Client: A helical glutamate, met by both side chain and backbone of my nanobody, stands out in this site on coenzyme PQQ synthesis protein D (PqqD).

The target sequence is: MENMSKSSRVVVAEDVVSCDLAGEAAILDLKEGIYYGLNPVGARIWNLLQEPTTVDEILKVLLEEYDVELEECRRDVCDLIKELSDNGLILVS

The starting nanobody is: QVQLVESGGGLVQAGGSLRLSCAASGFTSRNYKIGWYRQAPGKQRELVAAITSAGITAYADFVKGRFTISRGNAKNTVYLQMNSLSVEDTAVYYCATAESSRYRDLEFDYWGQGTQVTVSS

Here is the predicted structure of the unmutated complex.
């Protein structure tokens, strides 16, 4: 059973392929025959996930790069991480 | 109670375009997905495209860049822009939603009545 805590490390899954499309990201899940699209902020988060990281580290980067409030940003990052994990696009350890 | 209202179907010539709309309301969770499925006569319902509350889009492989799913500015209105339509796209298109972010092998909780898309050659 996976546990998504504040100390959990997250990183992109090994069997997905992705590319940058005009500041957005496209992700191909080779096993399922589905491709996913992320908007510019989502693409930035996806790029940070190329190396193992945590939600708090992602927040630190986003707060420096975007004019957003911490708690709204935290909710949005956590929602995206959960969705990526639920669809097998990232690994949680 | 979640409610779905879809529109935009119709008859179109091959190579043409249509835009489907789905207005969804009544979600109690901030985590939900809204998607389009289609069903041709004698075939099983299949995913076309979906978008989640976090903004992740997903497309079936057969879409091949011809369709784009998007959300409206204010809320839970979802559009499916369908370009380069062919006879094989003829089907009833359903808007569906669930309070879950998983796209495949998950039950959708709510379905619209369906809107017919017919592509003539």

How do they fit together?

Consultant: That glutamate is target E83, contacted by the binder's CDR2 loop. CDR2 also pairs backbone to backbone with the target strand at Y35 and G37. CDR1 reaches target D79, while CDR3 reaches target D86 and E32. All the structures and binding effects we discuss are computed predictions, not experimental findings.

Client: What does I56A, in CDR2, do to binding?

Consultant: Decline is the prediction. Binder I56 nestles among target Y36, L38, L80, E83 and L84, a largely hydrophobic patch between strand and helix. With alanine, no reliable complex emerges. A lone methyl group probably leaves too much of that space empty.

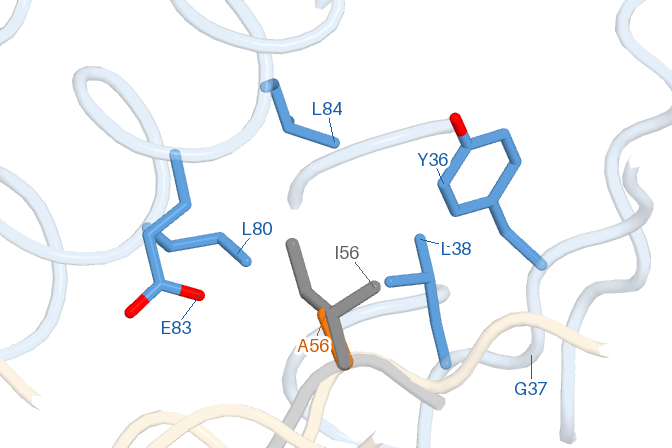
I56A laid onto the earlier design's pose near target Y36, L38, L80 and L84, with the old side chain gray, the new one orange and target residues blue. Only one of the repeated predictions is pictured each time, with dashes for its possible hydrogen bonds; only those that persist from model to model count as bonds in the text.

Client: Is binding lost with R102L, in CDR3?

Consultant: Yes, predicted binding declines. Binder R102 only grazes target D86, yet the leucine variant cannot be placed with confidence. So faint a contact explains little, though a greasy side chain may be a poor neighbour for an aspartate.

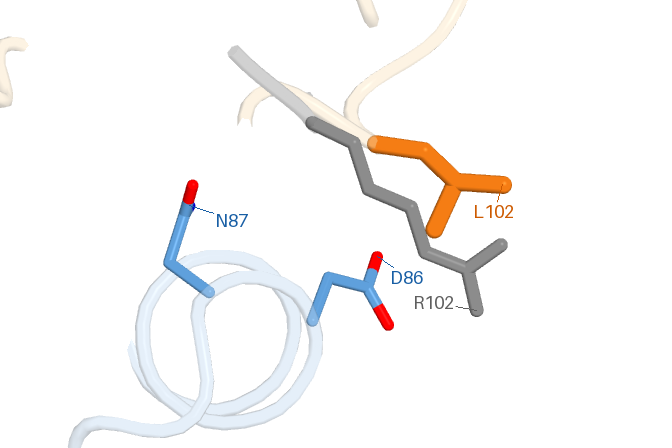
R102L beside target D86 and N87.

Client: Say whether T57L, in CDR2, raises binding.

Consultant: It doesn't; modelled binding is about flat. Binder T57 hydrogen-bonds to the backbone of target G37 through both its own backbone and its hydroxyl. Leucine keeps the backbone pairing and trades the hydroxyl bond for packing against G37. That suggests the main chain matters more here than the side chain.

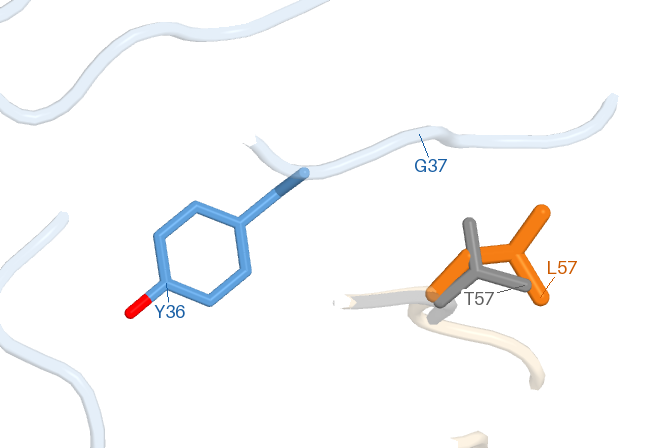
T57L with target Y36 and G37.

Client: Give me a verdict on the effect of R30W, in CDR1.

Consultant: Decline, as computed. Binder R30 forms a salt bridge with target D79, and the tryptophan variant has no dependable docking position. A bulky neutral ring presumably cannot replace the attraction between opposite charges.

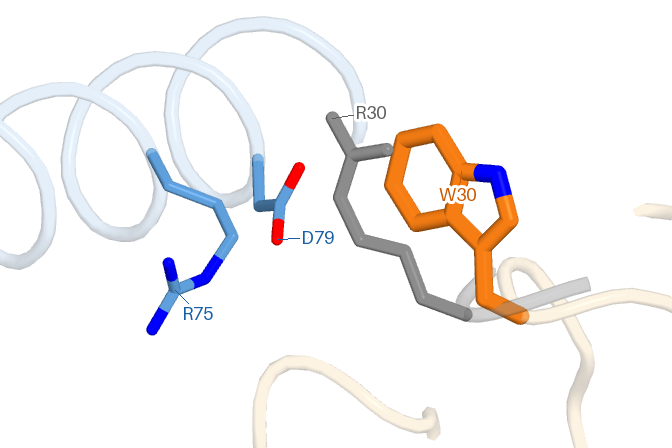
R30W near target R75 and D79.

Client: Does R102P, back in CDR3, cost binding?

Consultant: Yes, binding is expected to fall. Arginine's light touch on target D86 gives way to an uncertain arrangement of the whole complex. Proline removes the charge and the backbone NH, and it restricts the loop's shape; any of these could contribute.

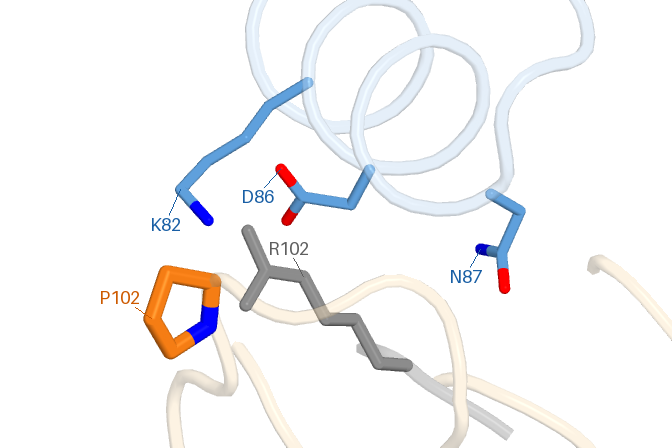
R102P laid onto the earlier design's pose, with target K82, D86 and N87.

Client: Tell me whether R102E raises binding.

Consultant: It doesn't; it lowers predicted binding. The edit reverses the binder's charge next to target D86, and no trustworthy pose results. Repulsion between carboxylates is plausible, but it cannot be the whole story at this position, since neutral leucine and proline also fare worse.

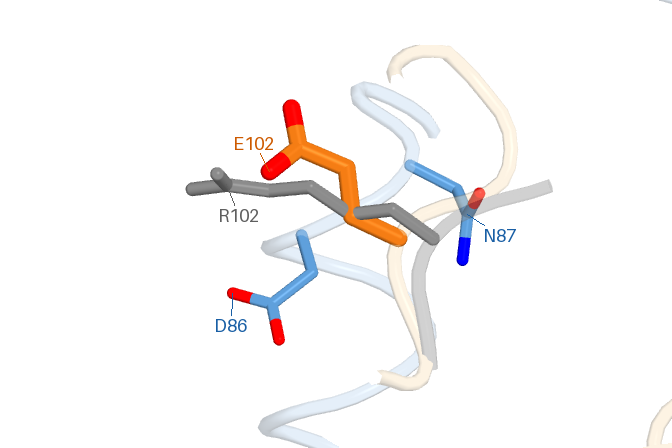
R102E alongside target D86 and N87.

Client: Sum up T52D, in CDR2.

Consultant: Decline, by prediction. Binder T52 rests against target E83 and hydrogen-bonds to it, whereas the aspartate variant finds no convincing fit. Threonine's hydroxyl can donate a hydrogen bond to glutamate. Aspartate normally cannot, and it would probably repel the glutamate as well.

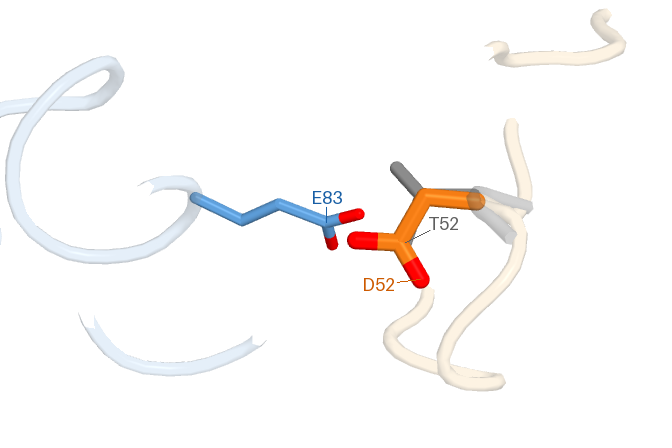
T52D laid onto the earlier design's pose beside target E83.

Client: Is binding lost with A54G, in the same loop?

Consultant: Yes, modelled binding declines. Binder A54 lies against target D79 and E83, with a backbone hydrogen bond to E83. Glycine leaves the binding geometry unresolved. It could make the same bond in principle, so the likelier causes are the missing methyl group and a floppier loop.

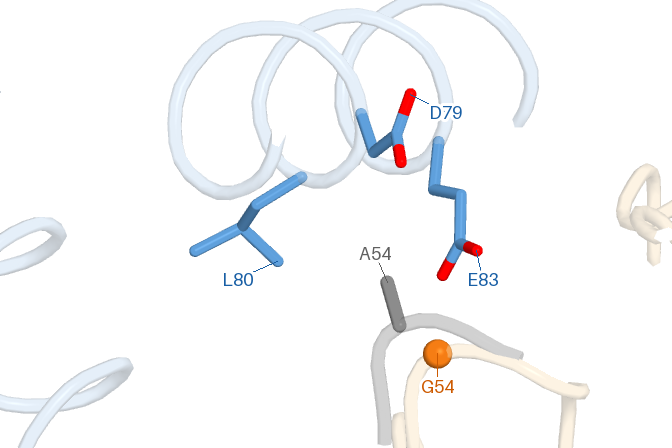
A54G with target D79, L80 and E83.

Client: Does I56Y, also in CDR2, raise binding?

Consultant: It doesn't; computed binding drops. Isoleucine's seat among target Y36, L38, L80, E83 and L84 has no reliable counterpart with tyrosine, which is probably too large or too polar. Taken with the alanine result, this points to a pocket suited to a medium-sized aliphatic side chain.

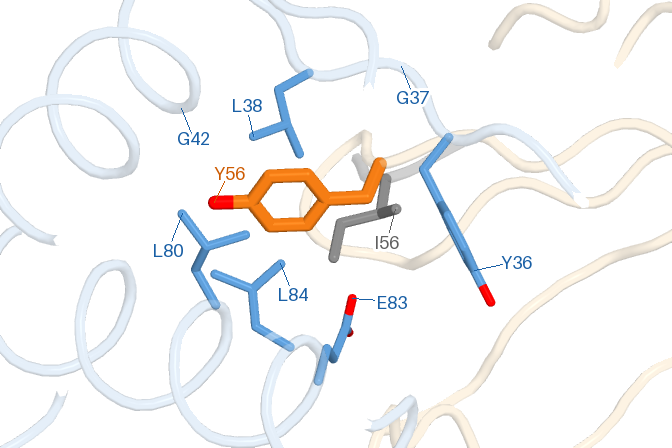
I56Y laid onto the earlier design's pose among target Y36, L38, L80, E83 and L84.

Client: Describe the consequence of R30G, in CDR1.

Consultant: Decline is expected. Glycine has no side chain to bridge to target D79, and the variant's placement is doubtful. Since both a large and a tiny neutral replacement do worse, the lost positive charge is the simplest shared explanation.

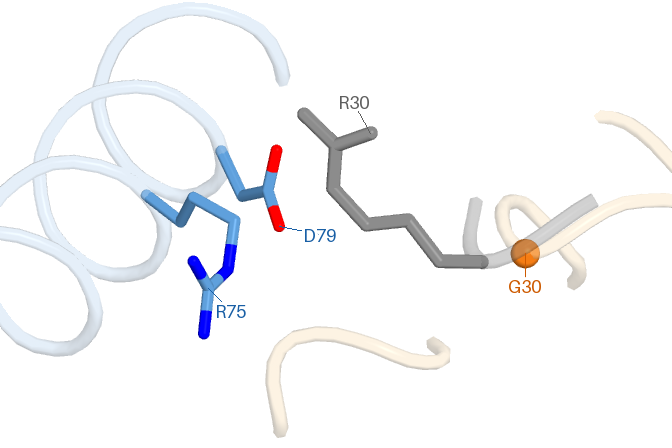
R30G beside target R75 and D79.

Client: Is binding lost with R102N, in CDR3?

Consultant: No, it's predicted to be roughly preserved. Where arginine brushes target D86, asparagine hydrogen-bonds to that residue's backbone. A positive charge therefore seems dispensable here, provided the replacement is polar and not acidic. The starting design remains the running best.

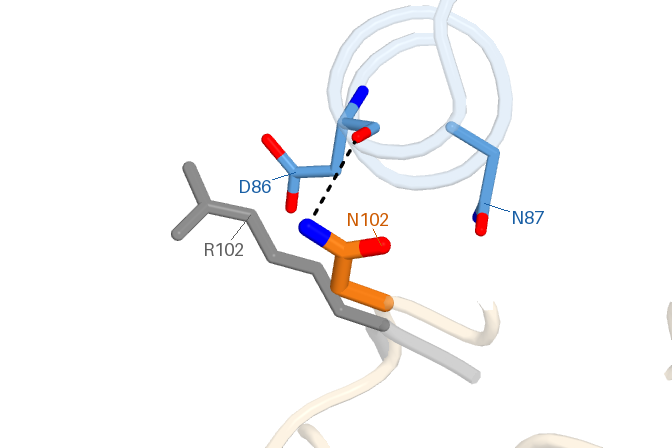
R102N with target D86 and N87.

Client: Say whether S101A, next door in the binder, raises binding.

Consultant: It doesn't; computed binding stays about level. Serine's hydrogen bond to target D86 disappears, while alanine leans on target E83 and makes a backbone hydrogen bond to target N87. The loss and gains may cancel, and the edit is not carried forward.

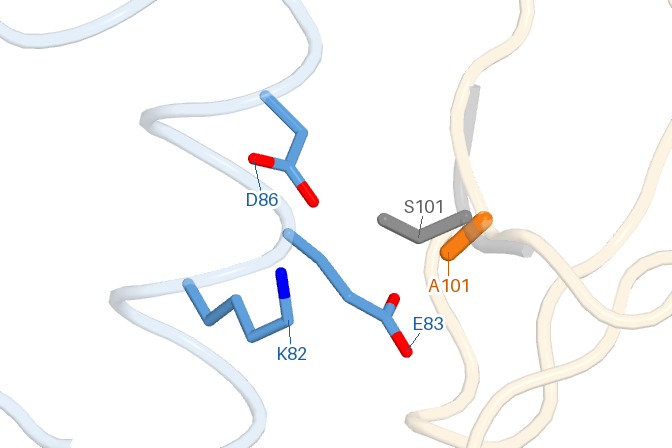
S101A near target K82, D86 and E83.

Client: What is your a verdict on A58R, in CDR2?

Consultant: Improvement, and a large one in the predictions. Binder A58 touches target Y36, whereas arginine lies against target I34. Elsewhere, binder A54 gains contact with target L80, and binder framework residue D61 loses its backbone hydrogen bond with target G33.

No salt bridge appears for the new arginine. Its long aliphatic stem may suit the isoleucine and help CDR2 settle against the helix, though these contacts don't fully explain so large a gain. The A58R variant becomes the running best.

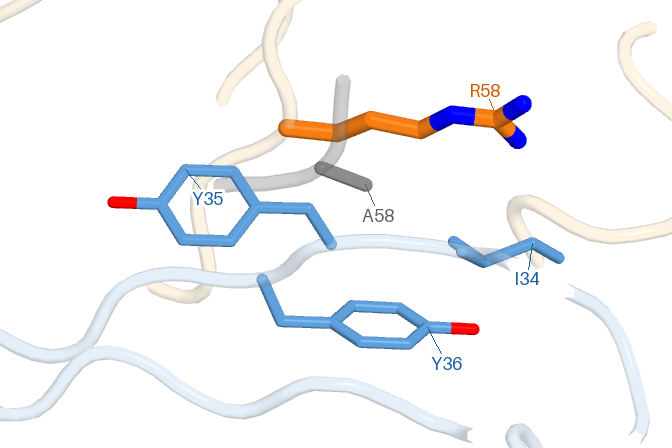
A58R with target I34, Y35 and Y36.

Client: On that background, is binding lost with Y103L, in CDR3?

Consultant: No, predicted binding rises greatly. Binder Y103 contacts target Y36 and makes a backbone hydrogen bond to target N87. Leucine keeps the bond but gives up the packing.

The gains lie with its neighbours. Binder R104 adds a backbone hydrogen bond to target N87. Contacts seen in the starting design also return: binder S101 hydrogen-bonds to target D86, and binder R104 forms a salt bridge with target E32. The smaller side chain may let the whole loop sit better. A58R/Y103L is now the running best.

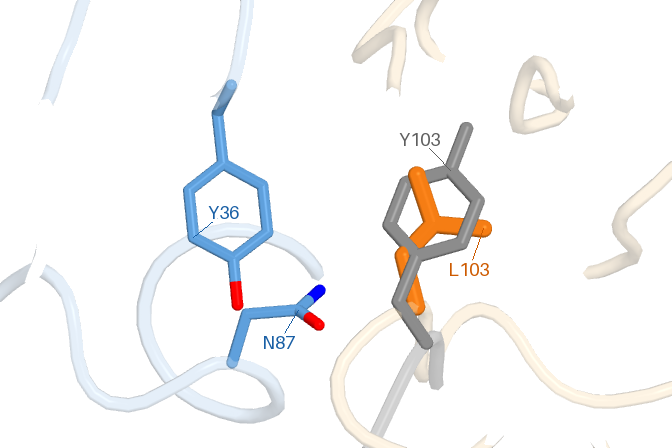
Y103L beside target Y36 and N87.

Client: Say whether adding A54Y, in CDR2, raises binding.

Consultant: It doesn't; it lowers modelled binding sharply. Binder A54 fits against target D79, L80 and E83. Tyrosine retains the D79 and E83 contacts and adds a hydrogen bond to D79, but loses L80. Binder N31 also parts from target K82, while binder L103 picks up target Y36.

The ring may be too bulky for a close approach to the helix, a cost that a new hydrogen bond need not repay. The running best keeps its alanine.

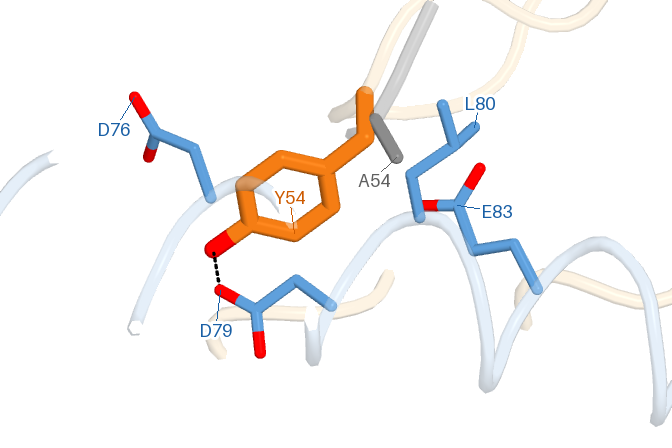
A54Y among target D76, D79, L80 and E83.

Client: What is the effect of R102K, in CDR3, on the running best?

Consultant: None, to a close approximation, is predicted. In this background, binder R102 hydrogen-bonds to the backbone of target D86. Lysine rests against D86 instead, and binder L103 gains contact with target Y36. This fits the apparent tolerance for polar, non-acidic residues here, and arginine stays.

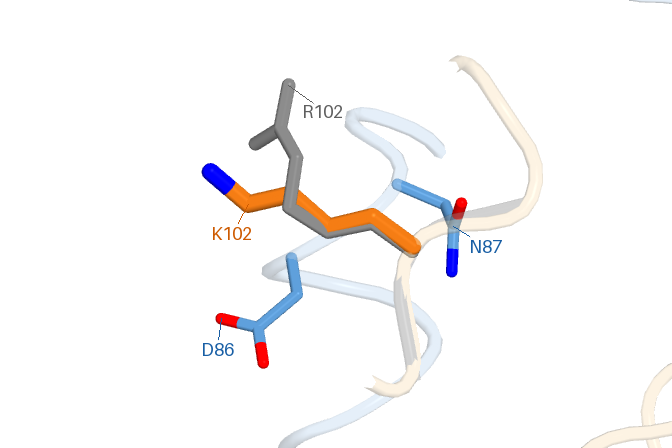
R102K next to target D86 and N87.

Client: Which design comes out best overall?

Consultant: A58R/Y103L, which is predicted to bind far better than the start and has a confidently modelled interface.

Its sequence is: QVQLVESGGGLVQAGGSLRLSCAASGFTSRNYKIGWYRQAPGKQRELVAAITSAGITRYADFVKGRFTISRGNAKNTVYLQMNSLSVEDTAVYYCATAESSRLRDLEFDYWGQGTQVTVSS

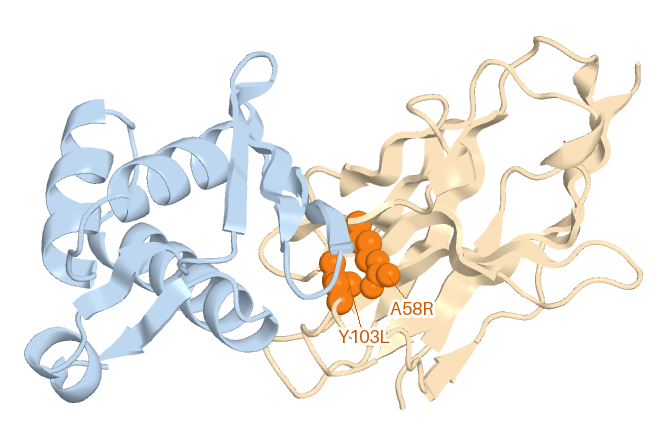
The whole final complex, with the target pale blue, the binder pale orange and the A58R/Y103L side chains as orange spheres.

Client: So what does this target want from a binder?

Consultant: The predictions favor a closely fitted CDR2 flanked by polar contacts. Binder I56 supplies a medium-sized hydrophobic side chain between the target's strand and helix. Binder T52 and S53 offer hydroxyls to target E83, and binder position 54 suits alanine, small but still able to pack. Along the strand, binder position 57 pairs its backbone with target G37 as either threonine or leucine, while position 58 does much better with arginine, lying against target I34, than with alanine.

In CDR1, they favor a positive R30 facing target D79. In CDR3, they favor leucine over tyrosine at 103, with the loop's backbone bonding to target N87 and binder R104 pairing with target E32. Binder position 101 accepts serine or alanine in the starting background, and 102 accommodates arginine, asparagine or lysine.

On the binder, the predictions argue against aspartate at 52, glycine or tyrosine at 54, and alanine or tyrosine at 56. They also discourage removing the charge at 30, or placing leucine, proline or glutamate at 102.